# Substitutions in a minibinder against a bacterial NlpC/P60 protein

The target was a bacterial NlpC/P60 domain-containing protein.

Target sequence: MNQAKIYILLWFMVCMSFSCAGHKKAPFDQHIPPEQTRDSQDSLKSNQRKIIAQYAISSLGLPYHWGGNSPETGLDCSGLVVYTHQMADIIVPRTAGAQYENGRIITMQNLQIADLVFFKDMKGNKNYHVGIYMGDGRFIHAPGKGRIITYEFLNTPYFLNRYIGSRSYL

Starting minibinder: MSELEREFTIHASSVRYFLYDHEEEFGEDYEPYMAIIEEALKEGPPMVEEVKELLEEMMKNHPQFREELQKMYEAVLKVLKMYNAQ

Modelled complex:
């Protein structure tokens, strides 16, 4: 009753919720963000990459925890990705395999900060392993039980020989 | 980070991960070897001789790994040359 009248008033004001200001259609049109330049879109993604990197750095030294996806409960390799991306308002799948299969393909030459690097066959583990690229040939990952979240170099022979590809969710 | 620090860290980290992968096969040697490489990664390039000597000991005591350890050893020798050249 009163809520319906409030909703109608917000609709008449069109911009009161600010969900689709200046557009006649629904608050968010299926149109690609209208009139924004490529530079504005690149700045938004650059901010998200910075957020992901900052939370990855803040996780350094935390213990690995199988099935963990928060600093309080601990983090596994894909849980670190879920956690850091959630802070940037990006939803990614829970498992490293799903993160590999569903992310946008990035070549090693085109890696940017916050892109994901994937590996197989680490310590008898036939499943996927994932890290967060940090630039300058480095990534952060949760390496396994009994170890802590740390930096590694991608061109370390151990990792380079196990590398299977990179993905982006940006 | 200097080129020397980068090269040292890359190759010392390879030794660390080799130990992780083969913990059971190293048996009683695992903890002493891991302690050396963890100290080396903490202290940096001044410990390059200690990493070289660790790899010599690993090849002596664990000859089943000689081929892969030899590759790591040769990489560490290059880092040692870089260290001595500065």
């Amino acid at each position: 009753m009163n809520q319906a009248k409030i909703y109608i008033l917000l609709w008449f004001m069109v911009c009161m919720s600010f969900s689709c200001a200046g557009h006649k259609k629904a608050p968010f049109d299926q149109h690609i963000p209208p009139e924004q330049t490529r530079d504005s879109q690149d700045s938004l993604k650059s901010n998200q990459r910075k957020i992901i990197a900052q939370y990855a750095i803040s996780s350094l030294g935390l213990p690995y925890h199988w099935g963990g996806n928060s600093p309080e409960t601990g983090l596994d390799c894909s849980g670190l990705v879920v956690y850091t991306h959630q802070m940037a308002d990006i939803i990614v799948p829970r498992t490293a395999g799903a993160q590999y299969e569903n992310g946008r393909i990035i070549t090693m030459q085109n890696l940017q900060i916050a892109d994901l690097v994937f590996f197989k066959d680490m310590k008898g583990n036939k499943n996927y392993h994932v890290g967060i690229y940090m630039g300058d040939g480095r990534f952060i990952h949760a390496p396994g039980k009994g170890r802590i979240i740390t930096y590694e170099f991608l061109n370390t022979p151990y990792f380079l020989n196990r590398y299977i590809g990179s993905r982006s969710y940006l | 980070m200097s080129e020397l620090e980068r090269e040292f860290t890359i190759h010392a980290s390879s030794v660390r991960y080799f130990l992780y992968d083969h913990e059971e096969e190293f048996g009683e040697d695992y903890e002493p070897y891991m302690a050396i490489i963890e100290e080396a990664l903490k202290e940096g390039p001044p410990m390059v001789e200690e990493v070289k000597e660790l790899l010599e000991e690993m090849m002596k005591n664990h000859p089943q790994f000689r081929e892969e350890l030899q590759k790591m050893y040769e990489a560490v020798l290059k880092v040692l040359k870089m260290y001595n050249a500065q």

All structures and effects on binding described here were inferred by computation, not observed in experiments.

## 1. S14A

With S14A, the modelled interface deteriorated. Ser14, in the binder's first helix, had only grazed the target's Thr156, Pro157 and Tyr158, and the alanine variant could not be placed reliably. The hydroxyl may have mattered more than such light contact suggested. The starting design remained the incumbent.

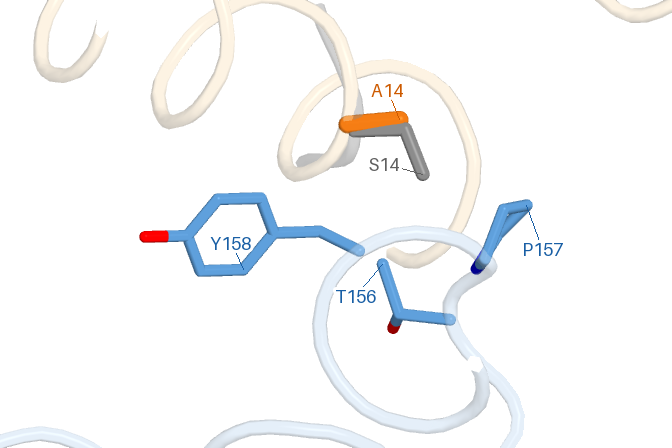
S14A beside target Thr156, Pro157 and Tyr158, with the old side chain gray, the new one orange and target residues blue. Here and below, any dashes link polar atoms that lie close in one sampled model; some don't hold up in repeat predictions, and the text doesn't count them.

## 2. A35K

A35K left the modelled interface about as good as before and was not kept. Neither alanine nor lysine at this site in the binder's second helix touched the target steadily. Binder Asp21 lost its packing and backbone hydrogen bond with target Lys123, which suggested that those contacts were dispensable.

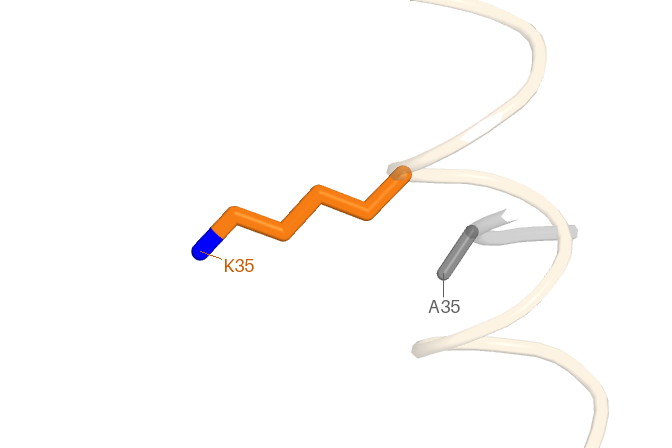
A35K, with no target residue near enough to draw.

## 3. L80R

L80R was predicted to make little difference to the complex, so the incumbent stood. Position 80, in the binder's fourth helix, had no persistent target contact as leucine or arginine. Binder Tyr17 stopped packing against target Pro143, at no evident cost.

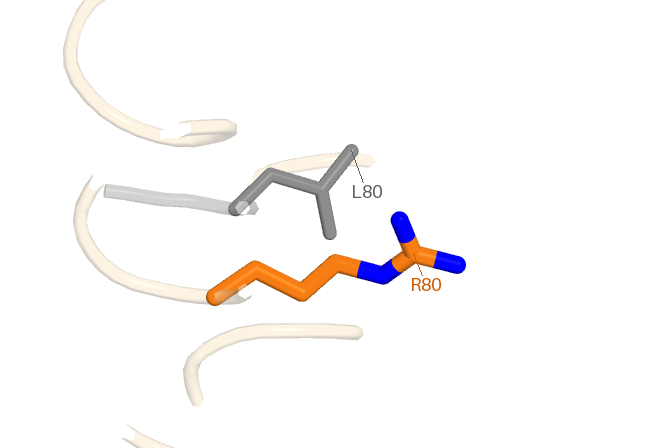
L80R, with no target residue in range.

## 4. E39L

The modelled interface held level with E39L, which was set aside. Trading charge for a hydrophobic side chain in the binder's second helix created no steady contact. Binder Tyr17 let go of target Pro143, and binder Asp21 of target Lys123, so these contacts again appeared loosely held.

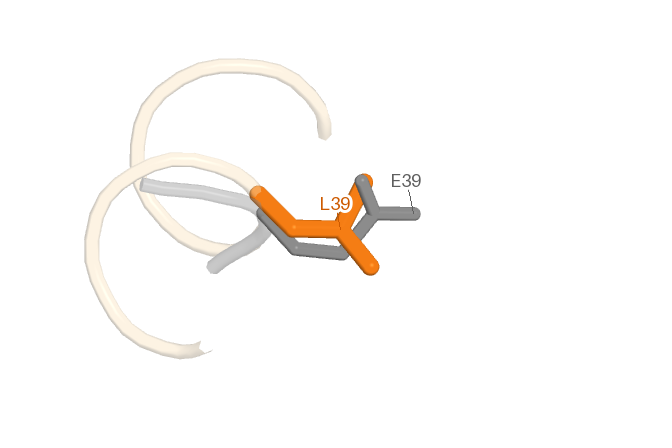
E39L, with no target residue close by.

## 5. Y20L

Y20L was predicted to destabilize the complex and was dropped. Tyr20 of the binder's first helix had packed against the target's loop residues Lys123 and Arg147, with a backbone hydrogen bond to Lys123. The variant had no dependable pose. A flat aromatic ring probably suited those long, positively charged side chains better than branched leucine did.

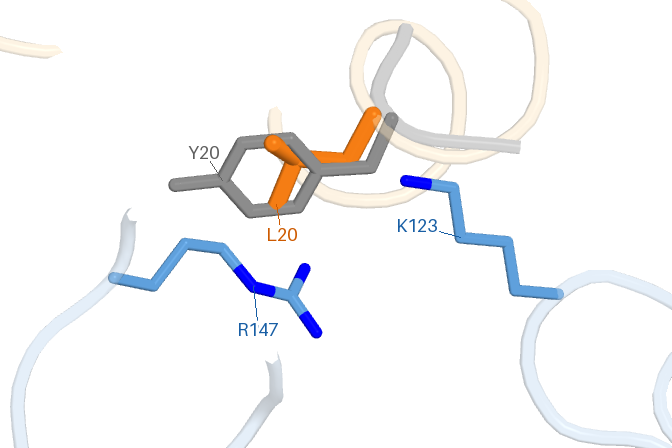
Y20L with target Lys123 and Arg147.

## 6. D21V

The modelled interface deteriorated under D21V, and the incumbent stayed. Binder Asp21 had formed a salt bridge with target Arg162, hydrogen-bonded to Tyr158 and the Lys123 backbone, and packed against both Tyr158 and Lys123. The variant's placement was uncertain, but valine has no charge or side-chain hydrogen bonding, a likely handicap at so polar a site.

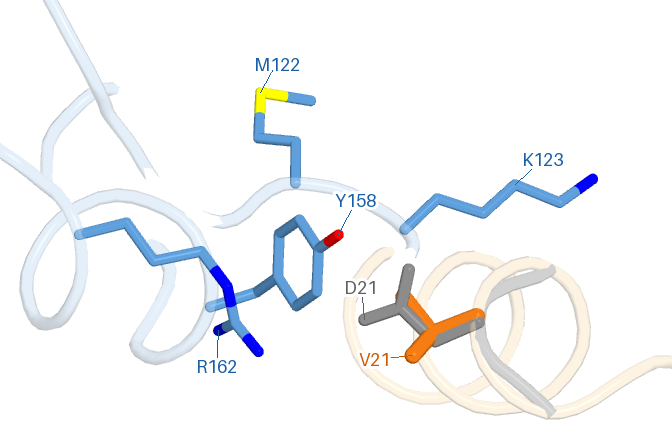
D21V laid onto the earlier design's pose, with target Met122, Lys123, Tyr158 and Arg162.

## 7. E23P

E23P had no appreciable effect on predicted stability and was not adopted. Glu23, late in the binder's first helix, had made a salt bridge with target Lys123, whereas proline only brushed that lysine. The ion pair apparently contributed little, and the position tolerated even a residue that often disrupts helices.

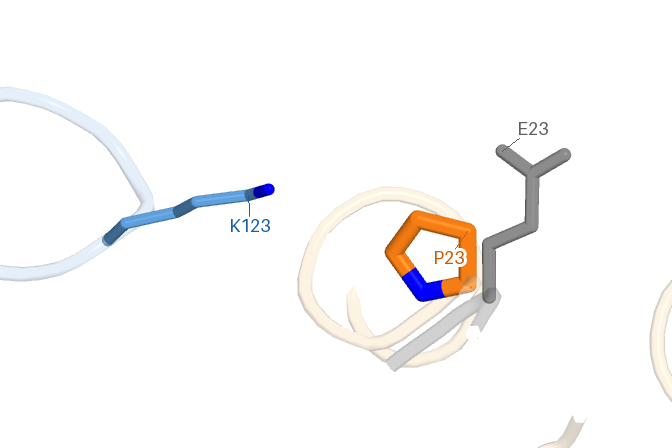
E23P beside target Lys123.

## 8. E23A

E23A also left predicted stability roughly unchanged, and the incumbent was retained. The variant's pose was unreliable, so its contacts could not be read. Since alanine cannot form a salt bridge, the result still supported the view that the pairing with target Lys123 was optional.

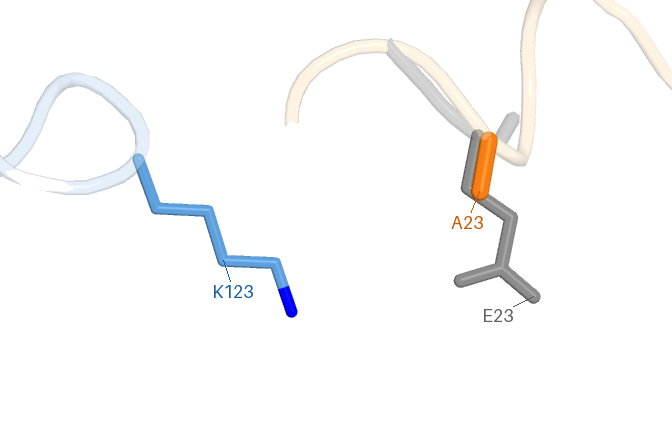
E23A next to target Lys123.

## 9. D21E

D21E was predicted to destabilize the complex and was discarded. Glutamate preserved the charge of binder Asp21 while adding a methylene group, yet no trustworthy pose emerged. Taken with the valine result, this suggested that target Tyr158 and Arg162 needed a carboxylate held at aspartate's shorter reach.

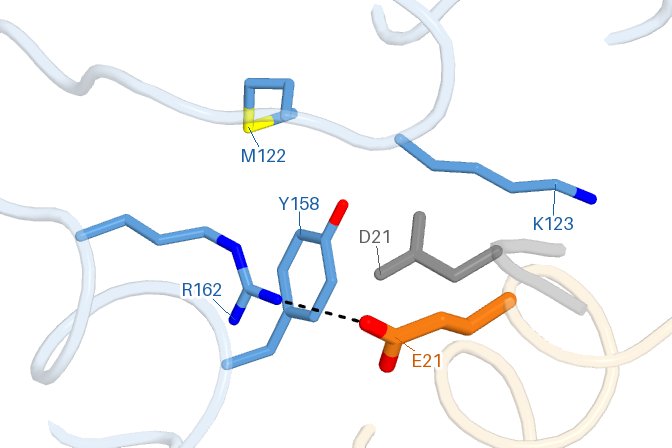
D21E with target Met122, Lys123, Tyr158 and Arg162.

## 10. Y17L

Under Y17L the modelled interface deteriorated, so tyrosine stayed. Tyr17, in the binder's first helix, had hydrogen-bonded to the target's strand residues His141 and Glu152 and packed against Pro143, Glu152, Tyr158 and Phe159. The variant did not settle convincingly on the target. Leucine, though hydrophobic, may have been too short to fill this site.

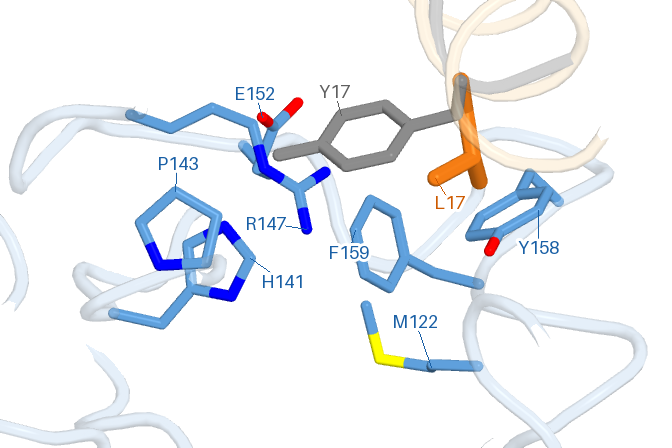
Y17L laid onto the earlier design's pose, among target residues including His141, Pro143, Glu152, Tyr158 and Phe159.

## 11. Y17T

Y17T was predicted to destabilize the complex and was not carried forward. Its binding geometry was unresolved. Threonine offered a hydroxyl, but close to the binder's backbone, probably too far from target His141 and Glu152 and without the bulk to replace the ring's packing.

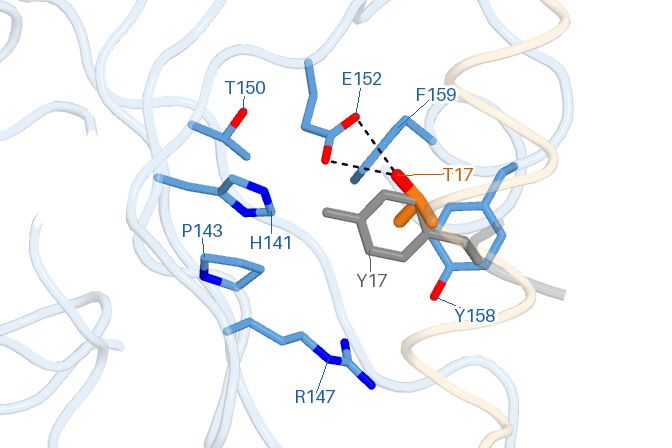
Y17T among target residues including His141, Pro143, Glu152 and Phe159.

## 12. Y17V

Y17V made the modelled interface deteriorate, leaving the incumbent in place. Again there was no reliable pose. Valine resembles threonine in shape but is nonpolar, so neither polarity seemed to compensate for a short side chain facing target Pro143, Tyr158 and Phe159.

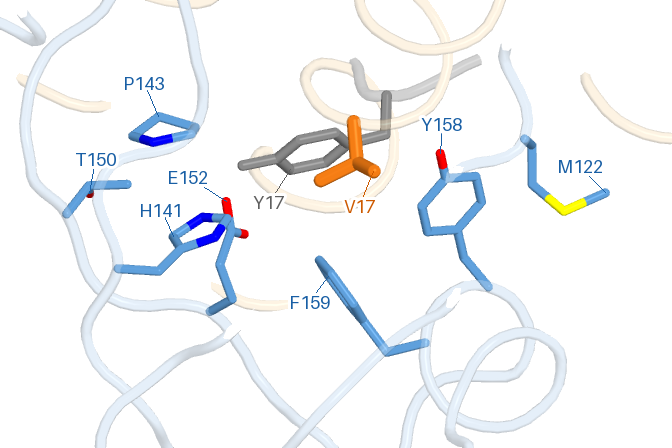
Y17V among target residues including Met122, Pro143, Tyr158 and Phe159.

## 13. H11G

H11G was predicted to destabilize the complex and was rejected. Binder His11 had no steady target contact and the variant's pose was uncertain, so contacts did not explain the loss. Glycine's flexibility may have loosened the first helix, which carried most of the interface.

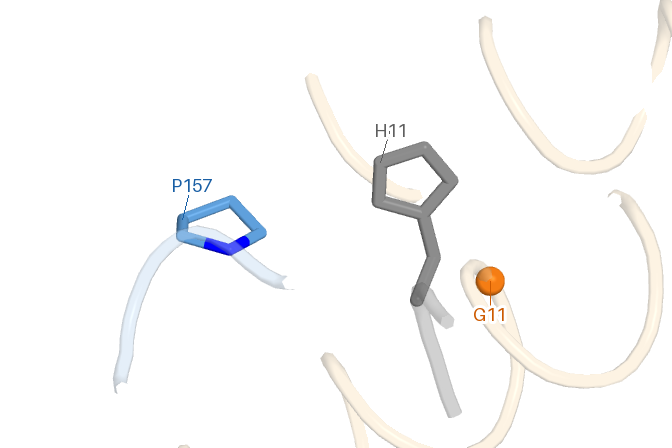
H11G near target Pro157.

## 14. Y17M

Predicted stability was about level with Y17M, which did not displace the incumbent. Methionine cannot reproduce the hydrogen bonds of binder Tyr17 to target His141 and Glu152, yet it avoided the penalty of leucine, threonine and valine. Its longer, flexible chain may have filled more of the site, although the lack of a credible pose left this tentative.

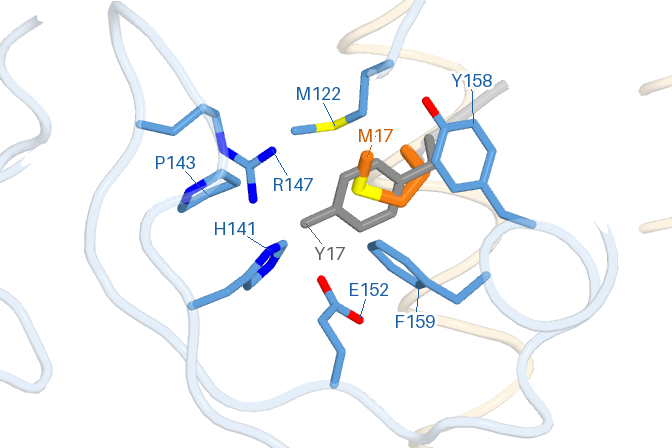
Y17M among target residues including His141, Pro143, Glu152, Tyr158 and Phe159.

## 15. S13Y

The modelled interface deteriorated with S13Y, and the substitution was dropped. Ser13, in the binder's first helix, had hydrogen-bonded to target Glu152. The variant could not be positioned with confidence; a large ring plausibly crowded the target strand where serine had fitted.

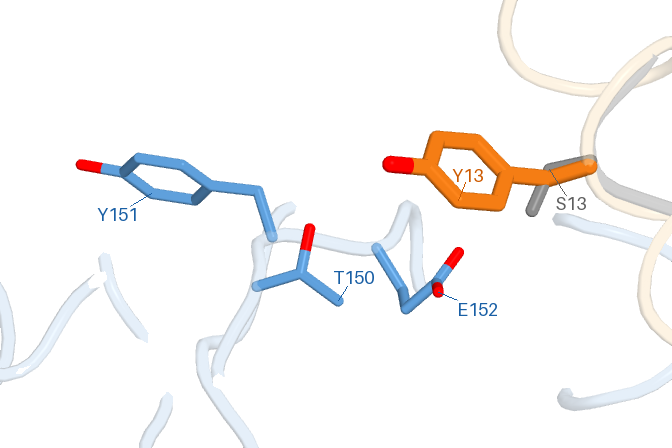
S13Y laid onto the earlier design's pose, with target Thr150, Tyr151 and Glu152.

## 16. E23K

E23K was predicted to destabilize the complex, and the starting design remained the incumbent. Reversing the charge removed the salt bridge to target Lys123 and left no dependable pose. Because proline and alanine had been tolerated, repulsion between the lysines was a likelier cause than the missing bridge.

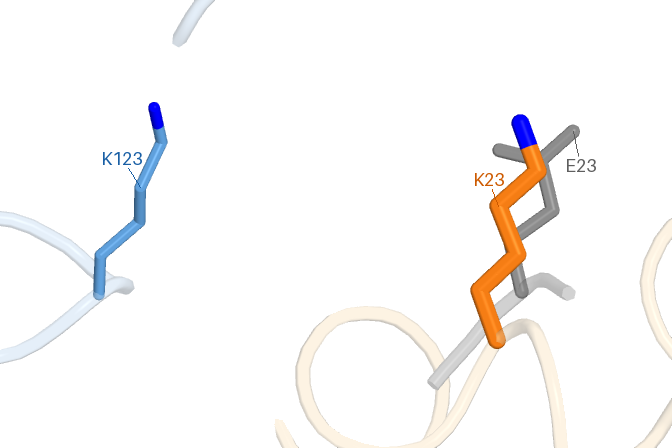
E23K beside target Lys123.

## 17. V15I

With V15I the modelled interface improved greatly, and this variant became the incumbent. Neither valine nor isoleucine at binder position 15 touched the target steadily, so the gains arose elsewhere on the first helix. Binder Ile10 and Ser14 now packed against target Pro157, and Ser14 hydrogen-bonded to the backbone of target Tyr158.

The extra methylene group may have adjusted packing within the binder and seated this helix better, though the contacts did not establish a mechanism. The new hydrogen bond also offered a possible reason for the cost of S14A, which had removed that hydroxyl.

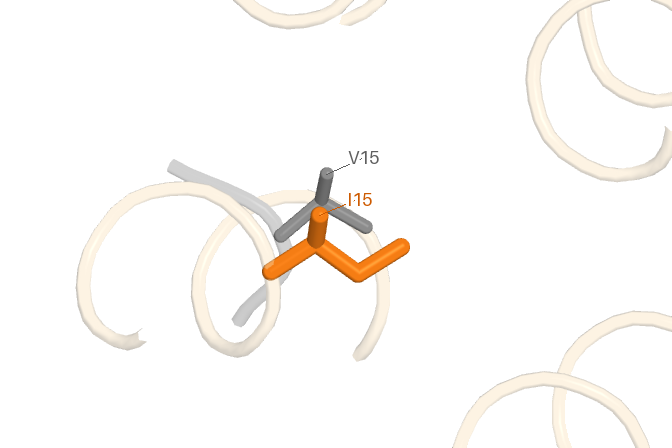
V15I, with no target residue close enough to show.

## 18. S13T

S13T, added to V15I, was predicted to stabilize the complex further and was kept. Binder Ser13 had hydrogen-bonded to target Glu152, whereas Thr13 packed against target Thr156. Binder Tyr17 also gained packing with target Met122. Threonine's methyl group apparently supplied a close fit worth more than the old hydrogen bond, at a site where tyrosine had probably been too large.

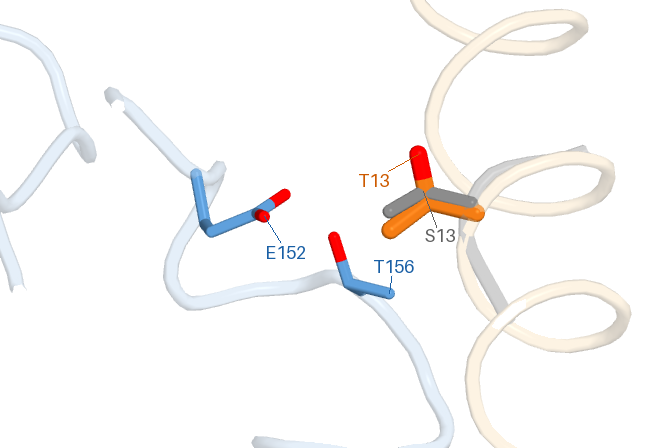
S13T with target Glu152 and Thr156.

## The resulting design

The best design carried S13T/V15I. Its modelled interface was confidently placed and much improved over the start.

Final sequence: MSELEREFTIHATSIRYFLYDHEEEFGEDYEPYMAIIEEALKEGPPMVEEVKELLEEMMKNHPQFREELQKMYEAVLKVLKMYNAQ

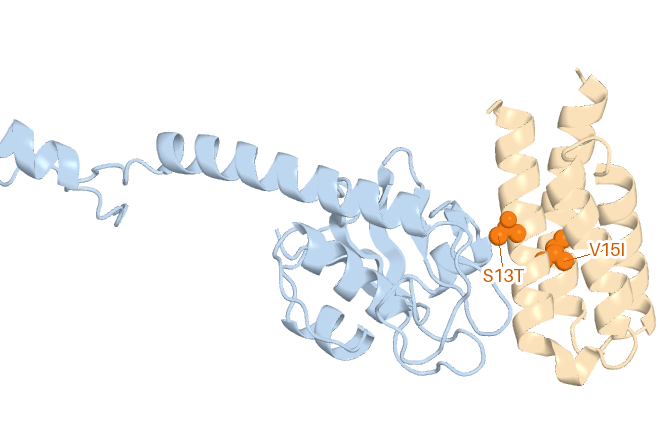
The whole final complex, with the target pale blue, the binder pale orange and the substituted side chains at positions 13 and 15 as orange spheres.

## What the predictions favored

The predictions favored a binder helix lying across the target's Glu152 to Arg162 segment. At one end, binder Met1, Arg6, Thr9 and Ile10 packed against target Phe153. Binder Ile10, His11 and Ser14 met target Pro157, while binder Arg16 formed a salt bridge with target Glu152. Of these, only His11 and Ser14 were varied, and both were better left alone.

In the middle of the helix, the models preferred compact threonine at 13, against target Thr156, and serine at 14, for the target's Tyr158 backbone. Isoleucine at 15 gave the largest predicted gain without steadily touching the target. Position 17 appeared to need a long side chain: tyrosine combined packing with hydrogen bonds to target His141 and Glu152, and methionine was the only replacement tested that broke even. Further along, the predictions favored tyrosine at 20, against target Arg147, and aspartate at 21, for target Tyr158 and Arg162.

The models disfavored glycine at 11, a bulky ring at 13, alanine at 14, shorter side chains at 17, leucine at 20, valine or glutamate at 21, and lysine at 23. The substitutions at 35, 39 and 80 brought no predicted benefit. Contacts with target Lys123 were absent from the final interface and appeared less worth preserving than a close fit around target Thr156, Pro157 and Tyr158.